A binder for coiled-coil-helix-coiled-coil-helix domain-containing protein 7 faces a mixed chemical surface. The site is almost entirely helical, with aliphatic and aromatic side chains lying among lysines, glutamates and amides, so a partner must cover nonpolar patches while accommodating their polar neighbours. The binder considered here is a nanobody. All structures and binding effects described are inferred by computation, and none has been observed experimentally.

Target sequence: MKNTDAARMNPCLKEQEQTYKCFHKNNFDKEACQLHIENYKSCKSFWNFVKSERMRKGIRPALPPVEEREQIKQEYMSRFSTS

Starting nanobody: EVQLVESGGGLVQPGGSLRLSCAASGRTSDIFLMAWYRQAPGKGRELVAGILFRGGTFYADSVKGRFTISRDNAKNTLYLQMNSLRPEDTAVYYCVADAFKLGYSGTSSDDDLEYWGQGTLVTVSS

Predicted complex (target, then binder):
């Protein structure tokens, strides 16, 4: 019943899918899809930063539950930009 | 939602310079990446340059060494400095912003991740 298991484990699922859609449209041309590739990489970097901070503080789970992620994004964005 | 407004386009001679600006407004705190795309007549849109949330930059091979992307955080403004302009740089230039939805945010359409300005025309001609 958890049809969002991929989204639960991958906070960057939409960014990943956008990159794959671009590749399919553009015959896997990386330059044509560079914007989406960089956005996906940035998303991964953000959530790795969040996980690292939560592990350092002893907060479990390190990857926030799906329902907390919007709030966590708002809380961590400015810290991420300066880290 | 984010609004993007480009400016600074115009007519310039080959070898000249021009600086494009893109003012961002609205919910700009969600933006991770900003970029410039361009579309020449009869061609598809192509990436020109981008700047990441943490400041890293990337460029299309065709503009490396001639164009510089930068951002002024105080003004929420993205810039593209275009030097050594060539006729093939003639295009409508678009400001683009990508936001991420964290893989799960509930309800938004696929294009929630991209916002586009209306474009500014750059013509490089004698």

Numbering is sequential along each chain, without an antibody numbering scheme. Each step makes replacements in the current lead, the best-ranked binder so far.

## Step 1: positions 53 and 100

In the starting binder, Phe53 of CDR2 rests against target Met77, Phe80 and Ser81, and Phe100 of CDR3 against target Cys43, Phe46 and Met77. What p.Phe53Tyr + p.Phe100Arg does to predicted binding is reduce it sharply. No reliable pose emerges. Placing a charge among nonpolar residues is a plausible cause, although neither replacement is tested alone.

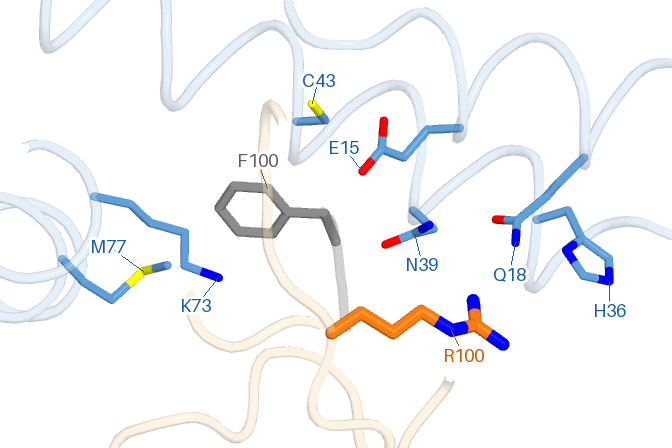
The p.Phe100Arg site, with the old side chain gray, the new one orange, and target residues including Cys43, Lys73 and Met77 blue. Here and below, any dashes link polar atoms that lie close in one sampled model; the description keeps to bonds found in a majority of the models.

## Step 2: position 33

Leu33 of CDR1 lies against target Leu35 and Glu38. When the binder is modified through p.Leu33Lys, its predicted affinity falls steeply. The complex cannot be modelled with confidence. Lysine might in principle pair with the glutamate, but losing nonpolar cover for the target leucine probably matters more.

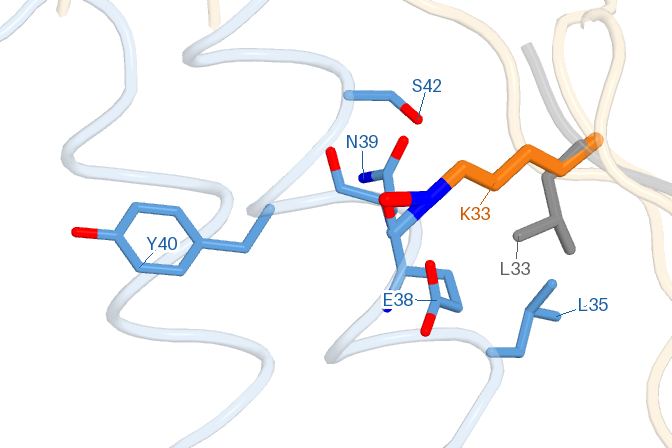
The p.Leu33Lys site beside target Leu35, Glu38 and Asn39.

## Step 3: position 98

Asp98 of CDR3 touches target Leu35 and Asn39. The model suggests that p.Asp98Met leaves affinity higher than before, and this variant becomes the current lead. Methionine keeps these contacts and reaches target His36. A flexible, uncharged chain likely suits this surface better than a carboxylate with no salt-bridge partner.

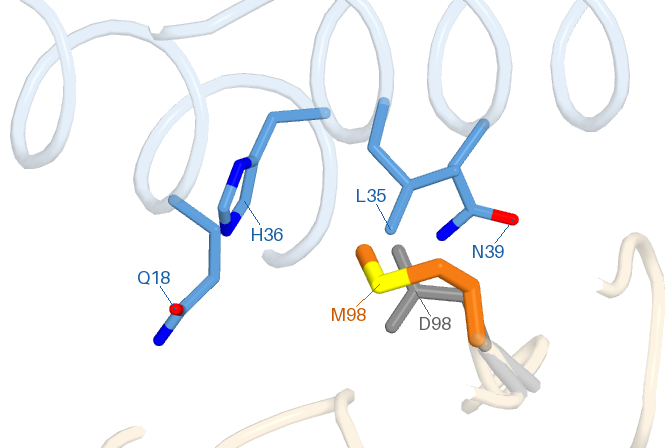
The p.Asp98Met site with target Leu35, His36 and Asn39.

## Step 4: position 58

Phe58 of CDR2 covers target Gln34 and Glu38. Our model estimates that p.Phe58Tyr diminishes binding. Tyrosine only grazes target Gln34 and Leu35, suggesting that its hydroxyl is poorly accommodated. Elsewhere, binder Asp112 gains a salt bridge to target Lys21, while binder Arg27 approaches the similarly charged target Lys73.

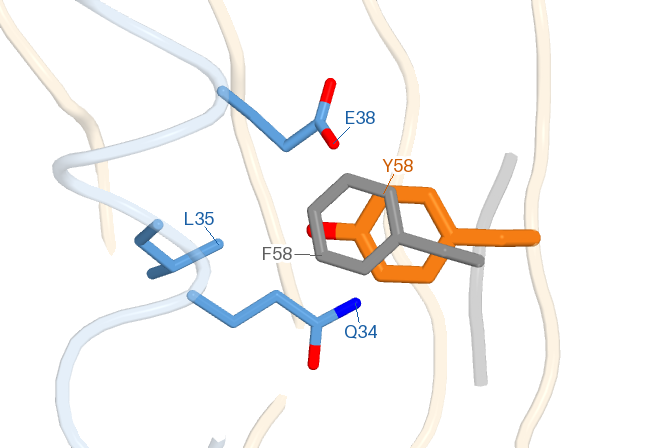
The p.Phe58Tyr site with target Gln34, Leu35 and Glu38.

## Step 5: positions 54 and 113

Arg54 of CDR2 leans on target Phe80 and hydrogen-bonds to its backbone and to target Ser83. Leu113 of CDR3 contacts target Lys14, Glu15 and Gln18. For the modelled complex, p.Arg54Tyr + p.Leu113Trp is an affinity-reducing change. The binder sits differently: Tyr54 meets target Cys43, Phe46, Lys73 and Met77 and hydrogen-bonds to target Trp47, while Trp113 finds no lasting partner. Either replacement could be responsible.

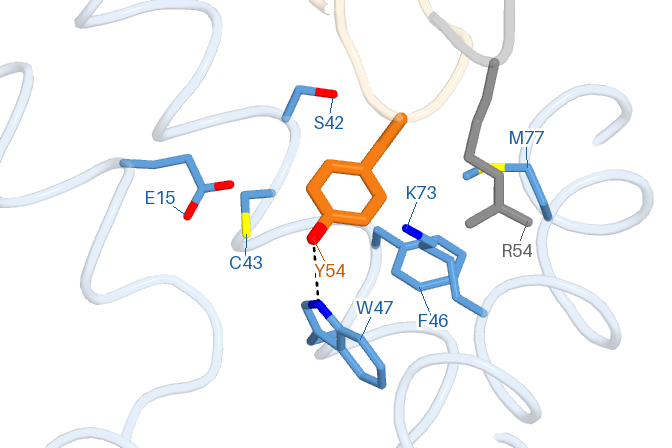
The p.Arg54Tyr site near target Phe46, Trp47 and Met77, with the old binder superposed on the new pose.

## Step 6: position 100

In the current lead, Phe100 contacts target Cys43, Phe46, Trp47, Lys73 and Met77, and its backbone hydrogen-bonds to that lysine. Predicted affinity following p.Phe100Leu is maintained, and the replacement is not kept. Leucine preserves the hydrogen bond and touches target Glu15, Cys43 and Lys73, so an aromatic ring appears dispensable.

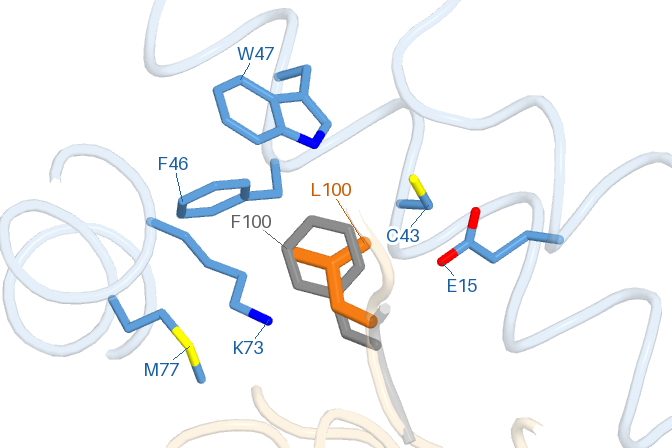
The p.Phe100Leu site with target Glu15, Cys43, Phe46 and Lys73.

## Step 7: positions 98 and 103

Binder Met98 contacts target Leu35, His36 and Asn39, while Gly103, also in CDR3, shares a backbone hydrogen bond with target Pro11. What p.Met98Asp + p.Gly103Val does to computed binding is reduce it greatly, leaving no trustworthy pose. Undoing step 3 probably explains part of the loss, and branched valine may also restrict a loop conformation that glycine permits.

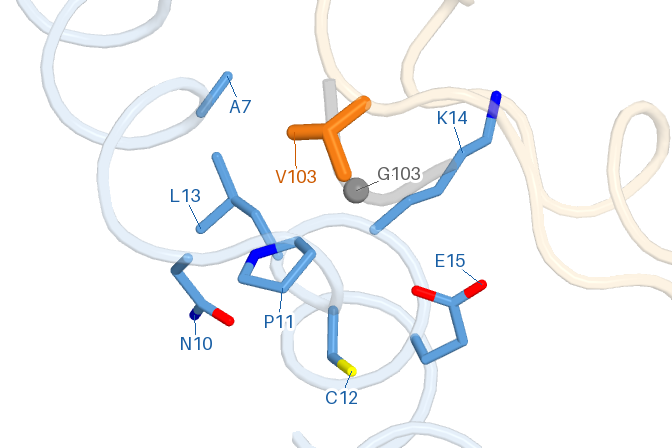
The p.Gly103Val site near target Pro11, Lys14 and Glu15.

## Step 8: position 53

Binder Phe53 sits against target Met77, Phe80 and Ser81. With the binder modified through p.Phe53Asp, its expected affinity falls. Aspartate hydrogen-bonds to target Ser81 but gives up the ring's packing, and neighbouring binder Arg54 loses hydrogen bonds. A polar contact seems a poor exchange for covering methionine and phenylalanine.

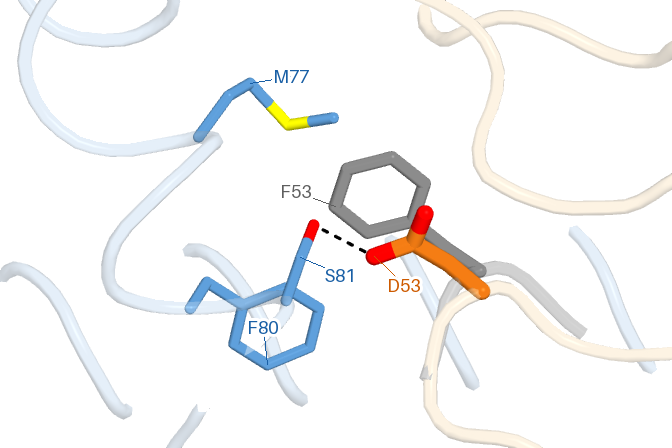
The p.Phe53Asp site with target Met77, Phe80 and Ser81.

## Step 9: position 111

Asp111 of CDR3 hydrogen-bonds through its backbone to target Lys14. The model suggests that p.Asp111Asn leaves affinity about where it was, so the current lead stands. Asparagine merely brushes target Gln18, implying that neither the charge nor the former bond contributes much.

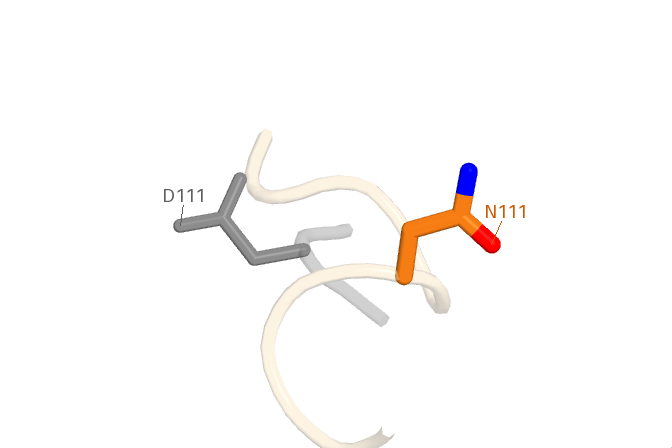
The p.Asp111Asn site, with the old binder superposed on the new pose and no target residue close enough to draw.

## Step 10: position 99

The backbone of Ala99 in CDR3 hydrogen-bonds to target Asn39. Our model estimates that p.Ala99Tyr does not appreciably change binding, and alanine stays. The bond survives, while nearby contacts rearrange. The added ring gains no packing of its own, which may explain the indifference.

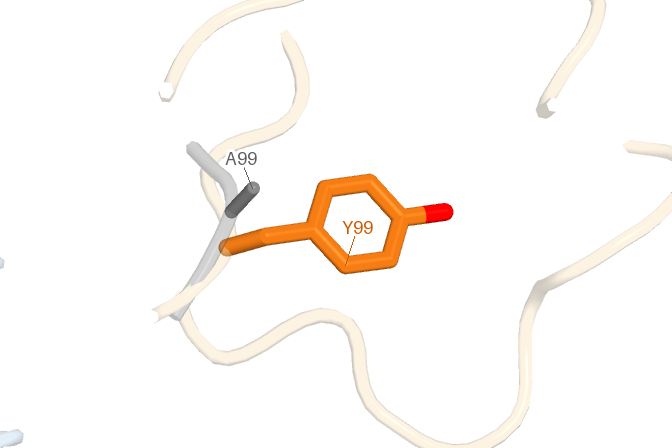
The p.Ala99Tyr site, with no target residue near enough to be shown.

## Step 11: position 113

Binder Leu113 lies along target Lys14, Glu15 and Gln18. For the complex, p.Leu113Glu is predicted to be an affinity-reducing change. Glutamate holds no stable contact, and binder Ala99 loses its bond to target Asn39. Repulsion from target Glu15, or the cost of desolvating a charge, may be at work.

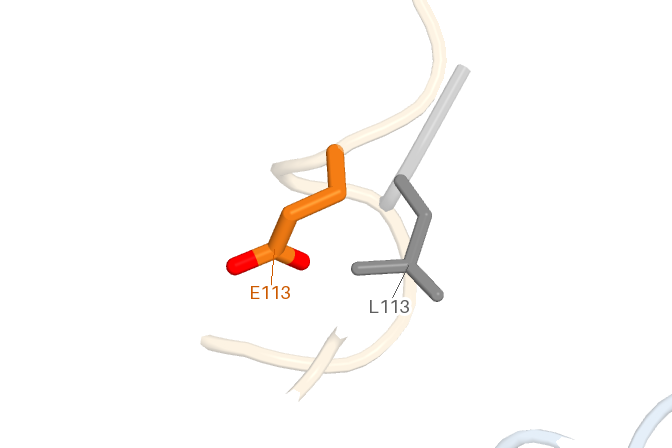
The p.Leu113Glu site, with the old binder overlaid on the new pose and no target residue within drawing range.

## Step 12: positions 109 and 110

Ser109 and Asp110 of CDR3 only skim target Lys14. Computed affinity following p.Ser109Thr + p.Asp110Tyr is maintained relative to the current lead, which is retained. Neither new residue engages the target persistently, and there was probably little to lose.

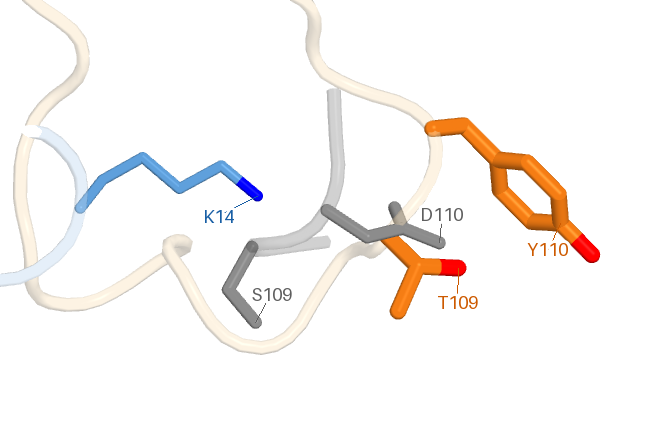
The p.Ser109Thr + p.Asp110Tyr sites near target Lys14, with the old binder overlaid on the new pose.

## Step 13: positions 107 and 113

Thr107 of CDR3 has no regular partner, whereas binder Leu113 contacts target Lys14, Glu15 and Gln18. What p.Thr107Tyr + p.Leu113Asn does to predicted binding is improve it, and both replacements are carried forward.

Binder Tyr107 remains unengaged, but Asn113 touches target Lys14 and hydrogen-bonds to target Gln18. Binder Asp110 adds a backbone bond to that glutamine and Asp112 a salt bridge to that lysine, although some contacts around binder Met98 lapse. A small neutral amide may suit this polar patch better than leucine, glutamate or tryptophan, but its contribution is not isolated.

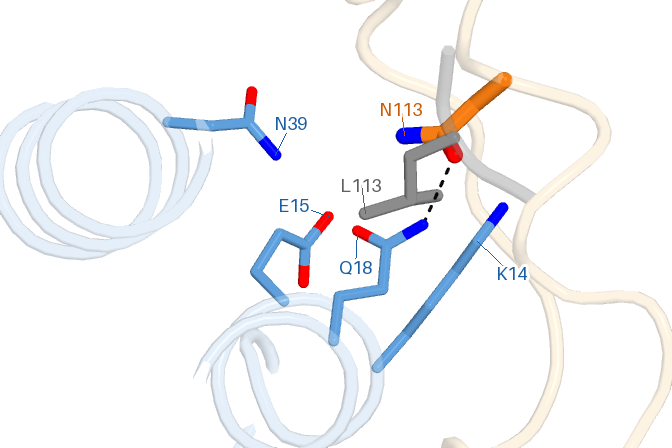
The p.Leu113Asn site with target Lys14, Glu15 and Gln18.

## Step 14: position 100

Binder Phe100 still contacts target Cys43, Phe46, Trp47, Lys73 and Met77. When this lead is modified through p.Phe100Leu, its predicted affinity rises, and the variant becomes the current lead. Leucine fits against target Cys43, Phe46 and Lys73 and keeps the backbone bond, while binder Tyr107 reaches target Lys14. The same replacement was neutral in step 6, so its value apparently depends on the loop changes of step 13.

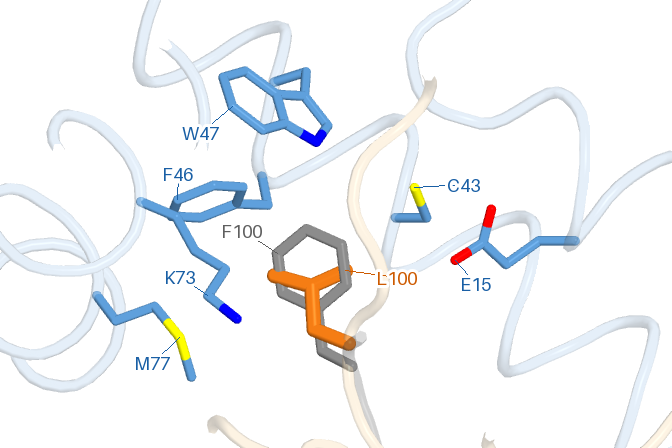
The p.Phe100Leu site among target Cys43, Phe46, Trp47 and Lys73.

## Step 15: positions 58 and 103

Binder Phe58 rests on target Gln34 and Glu38, and binder Gly103 now has no consistent contact. The model suggests that p.Phe58Arg + p.Gly103Asp leaves affinity far lower than before. Arginine touches and hydrogen-bonds to target Gln34, which binder Leu47 releases. Aspartate meets target Lys14, which binder Tyr107 and Asn113 release. The new contacts may displace better ones, though the two effects cannot be separated.

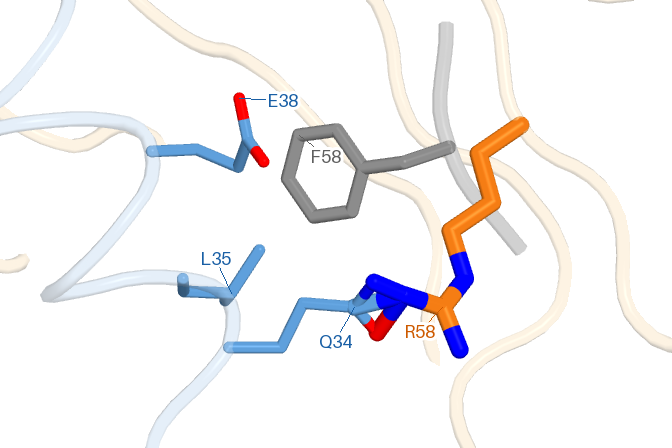
The p.Phe58Arg site with target Gln34, Leu35 and Glu38.

## Step 16: positions 102 and 105

In CDR3, Leu102 touches target Arg69, and Ser105 has no settled partner. Our model estimates that p.Leu102Pro + p.Ser105Asn boosts binding, and both enter the current lead. Proline nestles against target Trp47, Arg69, Glu70 and Lys73, while asparagine just reaches target Val66. Broader packing and a stiffer loop are plausible reasons, but the gain belongs to the pair.

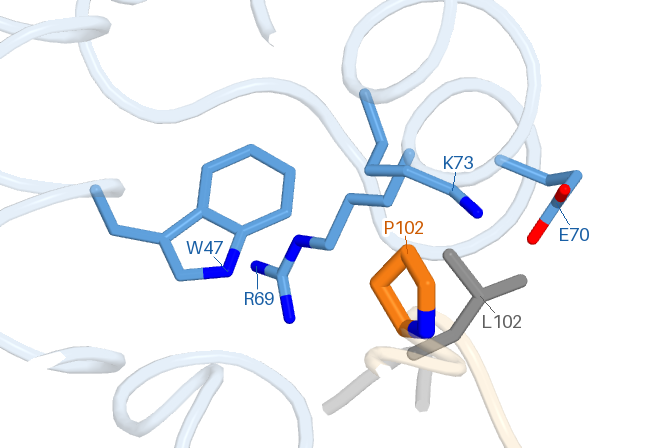
The p.Leu102Pro site with target Trp47, Arg69, Glu70 and Lys73.

## Step 17: positions 107 and 112

Binder Tyr107 is again without a stable contact, while binder Asp112 forms a salt bridge with target Lys14. For the modelled complex, p.Tyr107Trp + p.Asp112Ile is a strongly affinity-reducing change. No dependable pose is obtained. Loss of the charge pair is a likely contributor, although the bulkier tryptophan could also interfere.

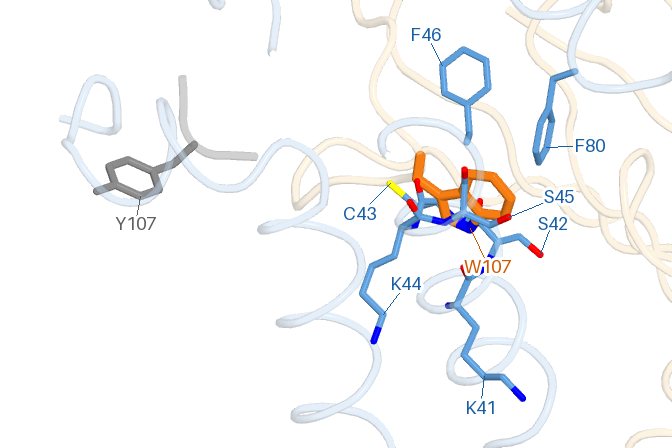
The p.Tyr107Trp site near target Ser42, Phe46 and Phe80, with the variant superposed on the earlier design's pose.

## Step 18: positions 107 and 109

Binder Tyr107 makes no lasting contact, and binder Ser109 lightly touches target Lys14. Predicted affinity following p.Tyr107Asp + p.Ser109Asp is maintained, and the pair is not adopted. The aspartates are as peripheral as their predecessors and form no salt bridge, probably remaining solvated.

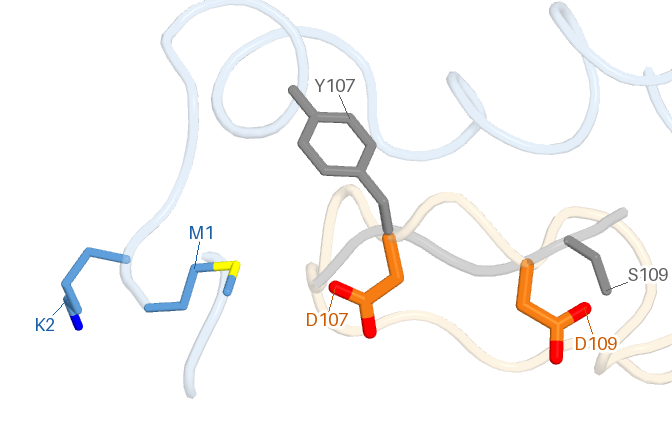
The p.Tyr107Asp + p.Ser109Asp sites with target Met1 and Lys2.

## The resulting design and the target's preferences

The best design overall comes from step 16 and carries p.Asp98Met + p.Phe100Leu + p.Leu102Pro + p.Ser105Asn + p.Thr107Tyr + p.Leu113Asn, all in CDR3. Its predicted binding ranks far above that of the start, and its interface is modelled with confidence.

Final nanobody: EVQLVESGGGLVQPGGSLRLSCAASGRTSDIFLMAWYRQAPGKGRELVAGILFRGGTFYADSVKGRFTISRDNAKNTLYLQMNSLRPEDTAVYYCVAMALKPGYNGYSSDDDNEYWGQGTLVTVSS

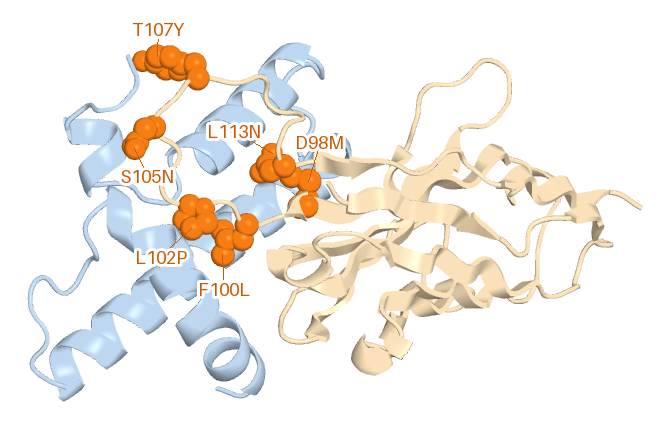
The final complex, with the target pale blue, the binder pale orange and the side chains that differ from the start as orange spheres.

The predictions favor nonpolar cover for two regions of the target. Around target Gln34, Leu35, Glu38 and Asn39, this comes from binder Leu33, Phe58 and Met98, supported by Tyr37, Leu47 and Leu52. Across target Phe46, Trp47, Lys73, Met77 and Phe80, it comes from the rings of binder Phe32 and Phe53 and the compact Leu100 and Pro102, with leucine's advantage depending on the surrounding loop.

Around these regions, the predictions favor matched polar groups: a neutral amide at binder position 113 for target Gln18, and binder Asp30, Asp110 and Asp112 for target Lys73, Lys21 and Lys14, respectively. Binder positions 99, 109 and 111 tolerate the replacements tried. The predictions disfavor lysine at 33, tyrosine at 58, and acidic side chains at 53, 98 or 113. On the less direct evidence of paired replacements, they also argue against arginine at 58 or 100 and against giving up binder Gly103 or Asp112.